Engineer: The target is a UBC core domain-containing protein from Archaea.

Target sequence: MSEKEIKRWQRSVTDEIIQEFSEKWIQVHPKHYAWKDRVKLEIEKILKYVNYLKQIQTRPWFRLFPEKNSRYNYLVWSGNLIVPERPEIDFEIKVLLTSEYPKVCPRCFAEESIVDYCGKIFLKNIWKQDGKKYVMICHEHMSNTRAWNERLSIAHFFIRQVWVWWAAQQNIIIQEFDKKQ

Starting nanobody: QVQLVESGGGSVQAGGSLRLSCAASGSRSDDFFFGWFRQAPGKEREGVAALFRATRITYYANSVKGRFTVSLDNAKNTVYLQMNSLKPEDTALYYCAAFDLSDGTSSPKDVFPYWGQGTQVTVSA

Backbone model:
């Protein structure tokens, strides 16, 4: 993410948006009385990591922001996974937070087309939003070697778990992308 | 209270090697990010390499990729920067920096609250 994109993303998260999302978070997570502070914390940790990557001259490998119109019994964050060396190669993602978050780890879904670029077959869990299909990614990494606890954040989930999976896909994704040109 | 102490700087001829050390004390959070930065006279400070403790995943600036290697000795809580094939343009004051992703005390713009005092690297032609 460029500095201009970071500033635009930061400005798009106004107090009004934080308040609206916090109110929806309370409806989904009624036992957590500090939802406004929690939403702010989630955003700040993601921005801190993105700024860290910029300072070490590395392109961000993802974008992520909360959706205003979260539905059902879960909250949705939207974004992209990006190949740093080939930023024209990206895939839309959704991160779902159930009513048990932060006691349980988030779930990450990628647009269905990612199946054509990744060799792993475990993209069977499908979620639909607005007529588009998404497949669950990196779920093997959620269960065992990185103990989740409620003090961790969406940023921790991405850096500890999603990145491990995403980094392993880089060479194959680039090869498949180049084949399809 | 995290403290970072760099060592291993010095003078070397072009093509030579040096190994910098950054001894960390204080918190040992799994969510520590370590970064190596450098600043040459009259230039802005730039990040050159970084490491995330929990996964050991590393990052490198393009100018040092293939020549520099960052690593962690977790038992000694020490991060290293192995610098090979050194060039005169690598001459700079090198800093170790760190932040803890689990620490809620710093703003997103102030990424690294912890810095060492720096160690000089001079590469002669």

Analyst: All structures and binding outcomes here are computed predictions, not laboratory measurements.

Engineer: Numbering sequentially along each chain, what does the nanobody mutation Ile57→Ala in CDR2 do?

Analyst: It ranks higher and becomes the incumbent. Alanine still lies against the target's Trp163, so isoleucine's extra bulk seems unnecessary there. The binder's Val111 also gains a backbone hydrogen bond to the target's Lys48, perhaps through a small shift in the fit.

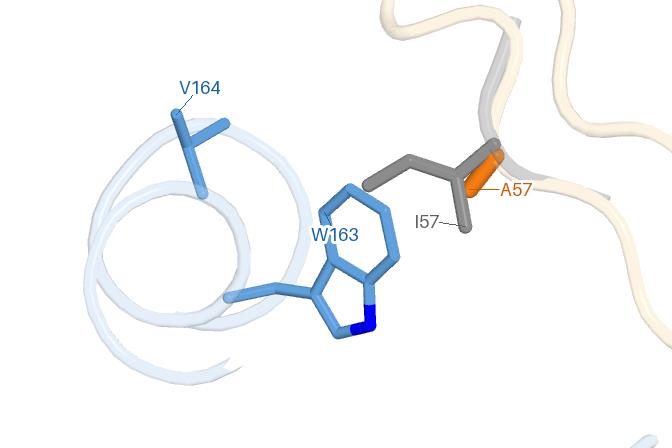
Ile57→Ala beside the target's Trp163 and Val164, with the old side chain gray, the new one orange and target residues blue. Each close-up shows one of several predicted models, with close polar atoms joined by dashes; a bond that most other predictions lack is treated as absent in the text.

Engineer: What about adding Lys109→Val in CDR3?

Analyst: Computed binding goes up, and the incumbent now carries both mutations. Lysine and valine alike only graze the target's Asn51 and Gln55, while the binder's Tyr59 loses contact with the target's Thr58. The contacts don't explain the gain.

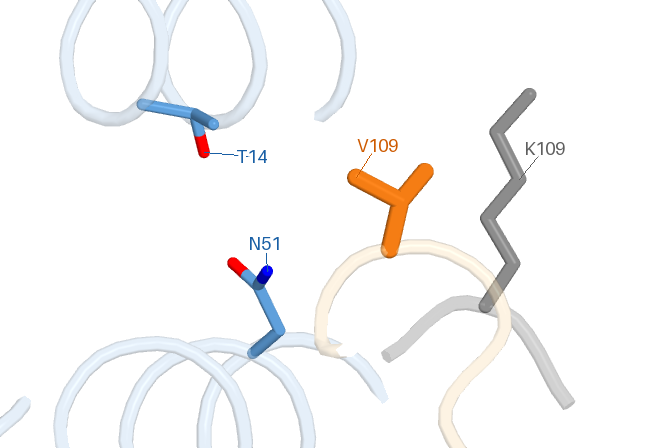
Lys109→Val with the target's Thr14 and Asn51.

Engineer: And Asp31→Leu in CDR1?

Analyst: It ranks far lower. Aspartate rests against the target's His156 and forms a salt bridge with its Arg160. Leucine has no charge to pair with arginine, which may be part of why the variant has no reliable predicted placement.

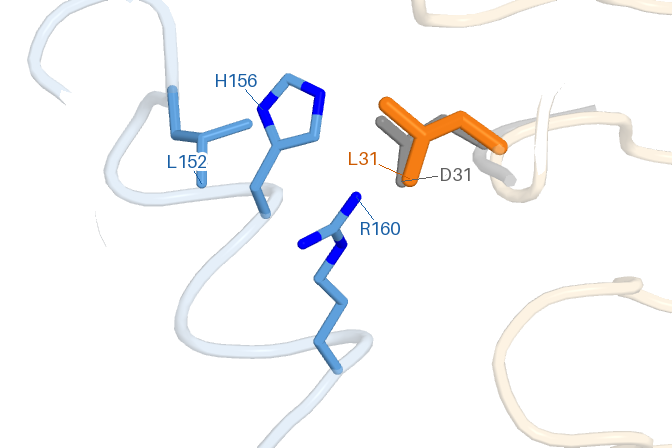
Asp31→Leu laid onto the earlier design's pose, with the target's Leu152, His156 and Arg160.

Engineer: How does Ser102→Asn in CDR3 fare?

Analyst: The ranking is about the same, so the incumbent keeps serine. Both side chains are small and polar, and both residues hydrogen-bond to the target's His156. The binder's Tyr59 regains the target's Thr58, with no evident benefit.

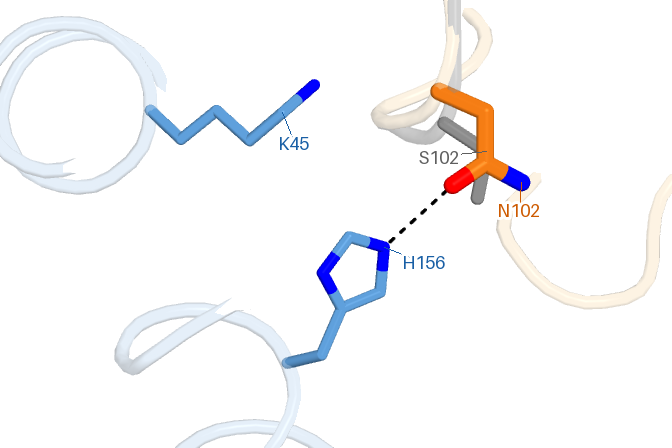
Ser102→Asn with the target's Lys45 and His156.

Engineer: What happens with Phe33→Trp in CDR1?

Analyst: It is predicted to bind far worse. Phenylalanine nestles among the target's Tyr49, Tyr52 and Ile159, a good setting for a hydrophobic ring. With tryptophan, the complex cannot be modelled with confidence, possibly because the double ring is too large.

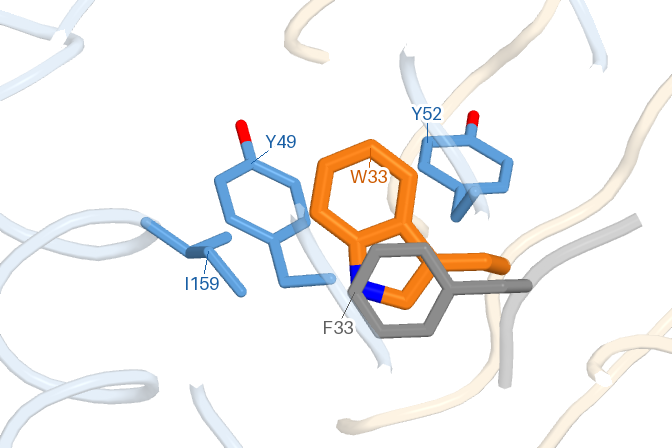
Phe33→Trp with the target's Tyr49, Tyr52 and Ile159.

Engineer: And Phe99→Ile in CDR3?

Analyst: Computed binding drops sharply. Phenylalanine lies against the target's Lys48 and Tyr52, and with isoleucine the placement becomes uncertain. A flat ring may suit lysine's long carbon chain and the neighboring tyrosine better than a branched side chain does.

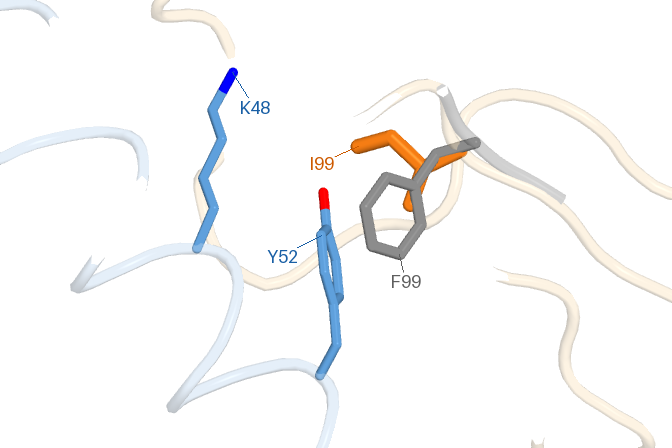
Phe99→Ile with the target's Lys48 and Tyr52.

Engineer: What does Asp110→Lys, a charge reversal in CDR3, do?

Analyst: Predicted binding is essentially unchanged, and aspartate stays. Either residue only brushes the target's Lys48, so charge appears to matter little here. The binder's Leu101 picks up a contact with the target's Ala155.

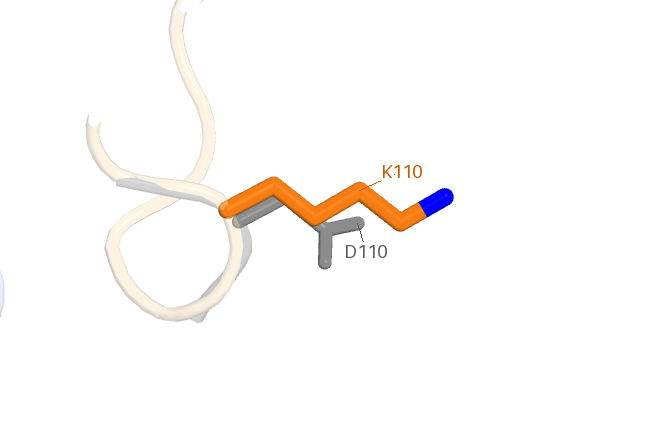
Asp110→Lys, with no target residue close enough to draw.

Engineer: How about Phe34→Val in CDR1?

Analyst: That ranks lower. Phenylalanine has a backbone hydrogen bond to the target's Tyr52, whereas valine makes no lasting contact. The binder's Ser106 also loses its hydrogen bond to the target's Lys48, though Tyr59 regains the target's Thr58. Since the bond at position 34 involves backbone, the ring may help by holding the chain in position.

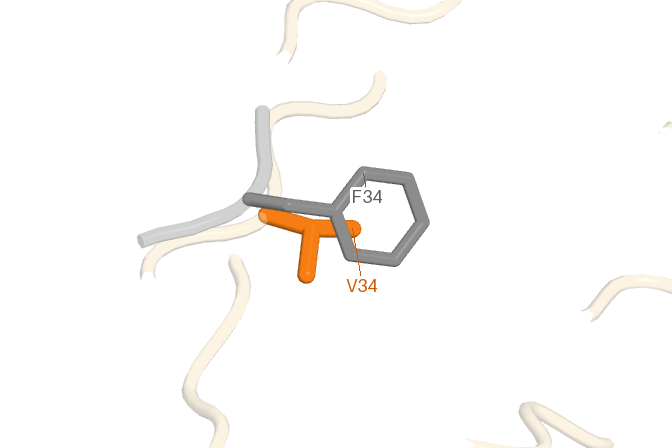
Phe34→Val, with no target residue near enough to show.

Engineer: What comes of Leu101→Gly in CDR3?

Analyst: The variant is predicted to bind much worse. Leucine leans on the target's Lys45 and His156 and makes a backbone hydrogen bond to Lys45. Glycine leaves the binding arrangement unresolved, plausibly because it removes that hydrophobic packing.

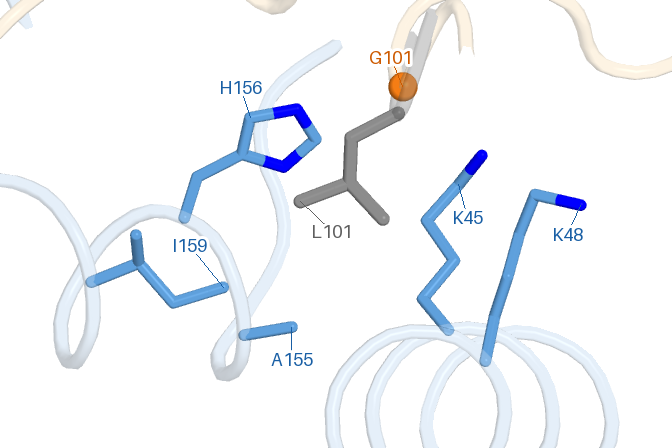
Leu101→Gly laid onto the earlier design's pose, with the target's Lys45, Lys48, Ala155, His156 and Ile159.

Engineer: And Ser107→Leu, in the same loop?

Analyst: It ranks much lower. Serine has a backbone hydrogen bond to the target's Lys48, which leucine hardly reaches. The binder's Ser106 loses its own bond to Lys48, and Pro108 leaves the target's Glu44 and Leu47. The bulkier residue seems to unseat this stretch, and a new contact from the binder's Thr55 to the target's Val164 does not compensate.

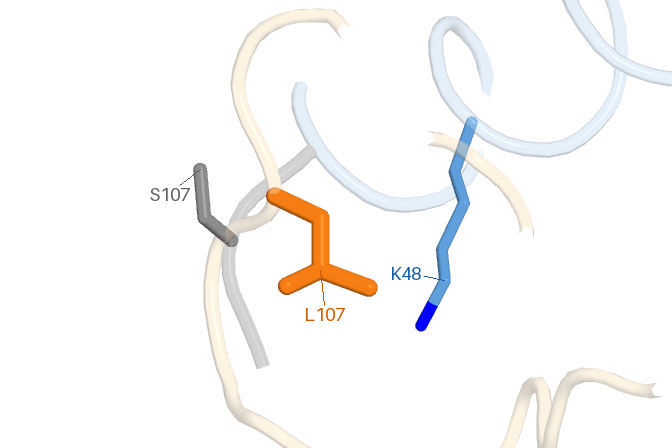
Ser107→Leu with the target's Lys48.

Engineer: Back at position 101, what about Leu101→Asp?

Analyst: Computed binding goes down steeply, and no dependable arrangement emerges. The target's nearby lysines might seem to invite an acid, but aspartate, like glycine, lacks the hydrophobic surface that leucine presents to Lys45 and His156. That surface is probably what counts.

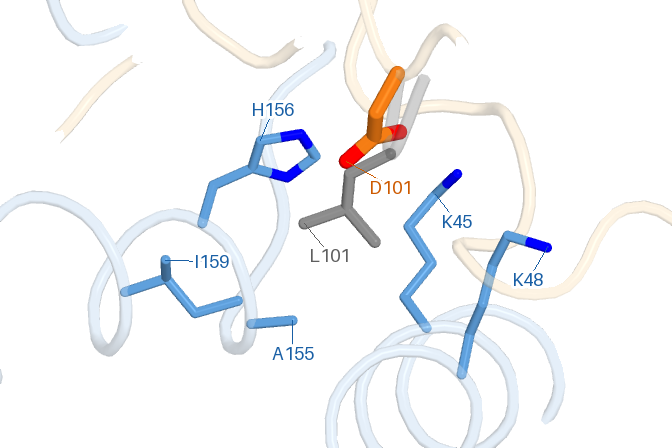
Leu101→Asp laid onto the earlier design's pose, with the target's Lys45, Lys48, Ala155, His156 and Ile159.

Engineer: How does Phe112→Ile in CDR3 compare?

Analyst: It ranks far below the incumbent. Phenylalanine presses against the target's Tyr52 and Gln55, while the isoleucine variant cannot be placed reliably. Hydrophobicity alone appears insufficient, and the ring's breadth may be needed to cover these residues.

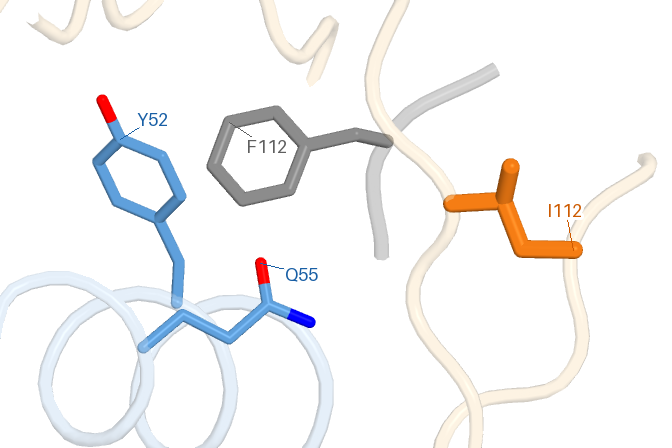
Phe112→Ile with the target's Tyr52 and Gln55.

Engineer: What does Asp31→Glu do?

Analyst: It is predicted to bind far worse. Glutamate keeps the salt bridge to the target's Arg160 and lies against both Arg160 and His156. Elsewhere, the binder's Phe37 loses the target's Ile56 as Tyr59 gains it, and Ala57 loses the target's Trp163. The extra carbon may shift the binder. Taken with the leucine result, this suggests that both charge and length matter.

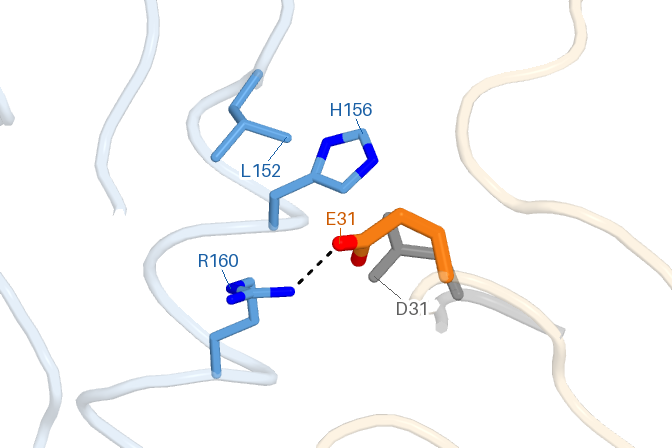
Asp31→Glu with the target's Leu152, His156 and Arg160.

Engineer: And Phe99→Leu?

Analyst: The ranking falls a long way, and the placement is as uncertain as with isoleucine. Neither aliphatic residue stands in for phenylalanine against the target's Lys48 and Tyr52, which points to a need for the ring.

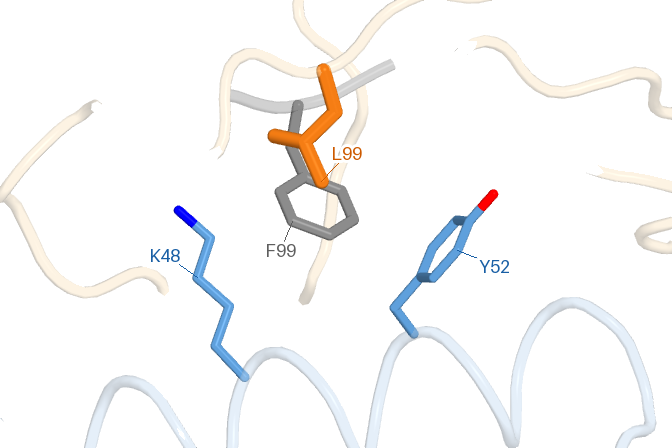
Phe99→Leu with the target's Lys48 and Tyr52.

Engineer: What happens with Pro108→Asn in CDR3?

Analyst: Computed binding goes far down. Proline fits against the target's Glu44, Leu47 and Lys48, with a backbone hydrogen bond to Asn51, but asparagine holds no stable contact. The binder's Ser107 and Val111 lose their backbone bonds to Lys48, and its Ala61 leaves the target's Gln57. New contacts with the target's Ile56, Ala155 and Val164 do not make up for this. Proline's rigid ring likely both packs and shapes the loop.

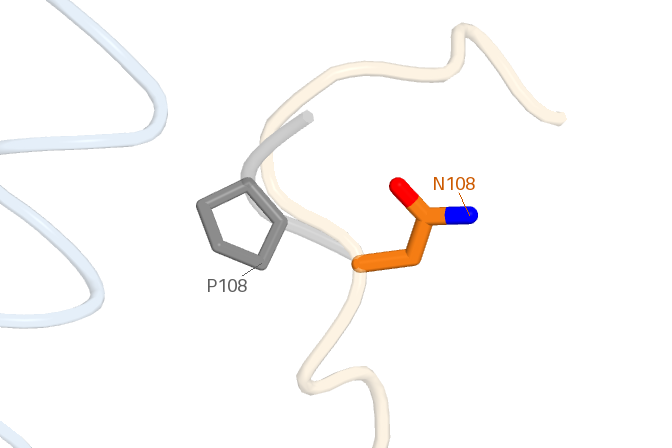
Pro108→Asn, with the old binder laid onto the new pose and no target residue close enough to draw.

Engineer: How about Phe33→Leu?

Analyst: It ranks much lower. Leucine still touches the target's Tyr49, Tyr52 and Ile159, but the binder's framework residues Glu46, Gly47 and Ala61 all lose the target's Gln57. Meanwhile, its Tyr59 and Leu101 gain the target's Trp163 and Ala155, respectively. The smaller side chain may let the binder tilt. Given the tryptophan result, this site seems to favor phenylalanine's particular size and shape.

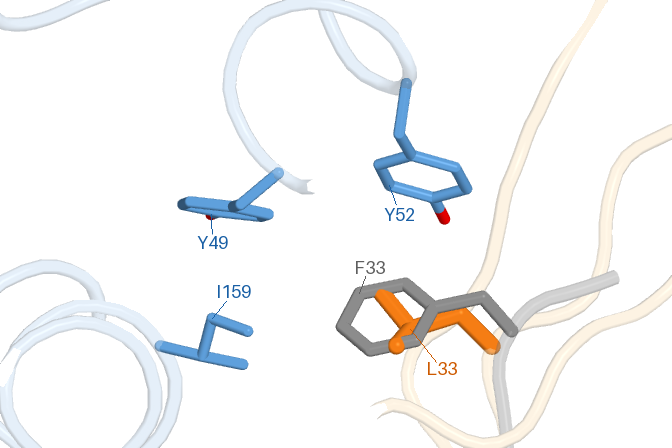
Phe33→Leu with the target's Tyr49, Tyr52 and Ile159.

Engineer: And Ser106→Lys in CDR3?

Analyst: It is predicted to bind worse. Serine hydrogen-bonds to the target's Lys48, whereas lysine finds no consistent partner, perhaps because the two positive charges repel. The binder's Ser107 also loses its backbone bond to Lys48, and Pro108 loses the target's Glu44.

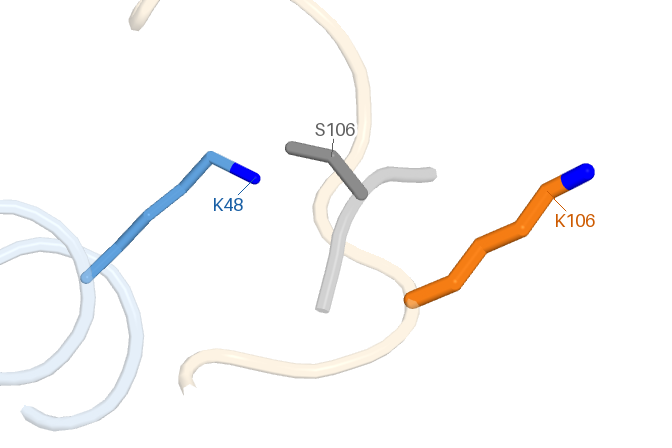
Ser106→Lys with the target's Lys48.

Engineer: Which design is best overall?

Analyst: The incumbent with Ile57→Ala + Lys109→Val. It ranks far higher than the starting nanobody, and its interface is predicted with confidence.

Final sequence: QVQLVESGGGSVQAGGSLRLSCAASGSRSDDFFFGWFRQAPGKEREGVAALFRATRATYYANSVKGRFTVSLDNAKNTVYLQMNSLKPEDTALYYCAAFDLSDGTSSPVDVFPYWGQGTQVTVSA

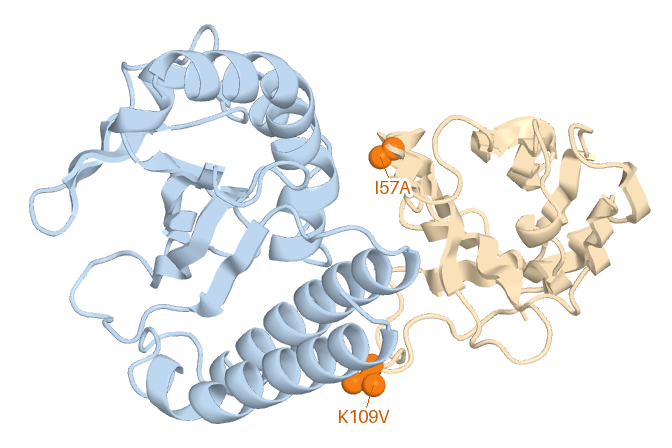
The whole final complex, with the target pale blue, the binder pale orange and the side chains at Ala57 and Val109 as orange spheres.

Engineer: What does this target want from a binder?

Analyst: The predictions favor phenylalanines at binder positions 33, 99 and 112, gathered around the target's Tyr52, with Phe34 supporting a backbone bond to it. They also favor a short acid at 31 facing the target's Arg160, and hydrophobic leucine at 101 against its Lys45 and His156. Along the helix bearing the target's Lys48, they prefer small serines at binder positions 106 and 107 and a rigid proline at 108.

Alanine is preferred to isoleucine at 57, beside the target's Trp163, and valine to lysine at 109, for reasons that remain unclear. Position 102 accepts serine or asparagine, and 110 accepts aspartate or lysine.

The changes to avoid, by these predictions, are swapping the binder's key rings for aliphatic side chains, enlarging the ring at 33, lengthening or neutralizing Asp31, removing the hydrophobic side chain at 101, and putting bulkier residues into 106 to 108. Even a mutation that keeps its own contacts can rank far lower, as at 31 and 33, so the fit of the whole interface needs watching.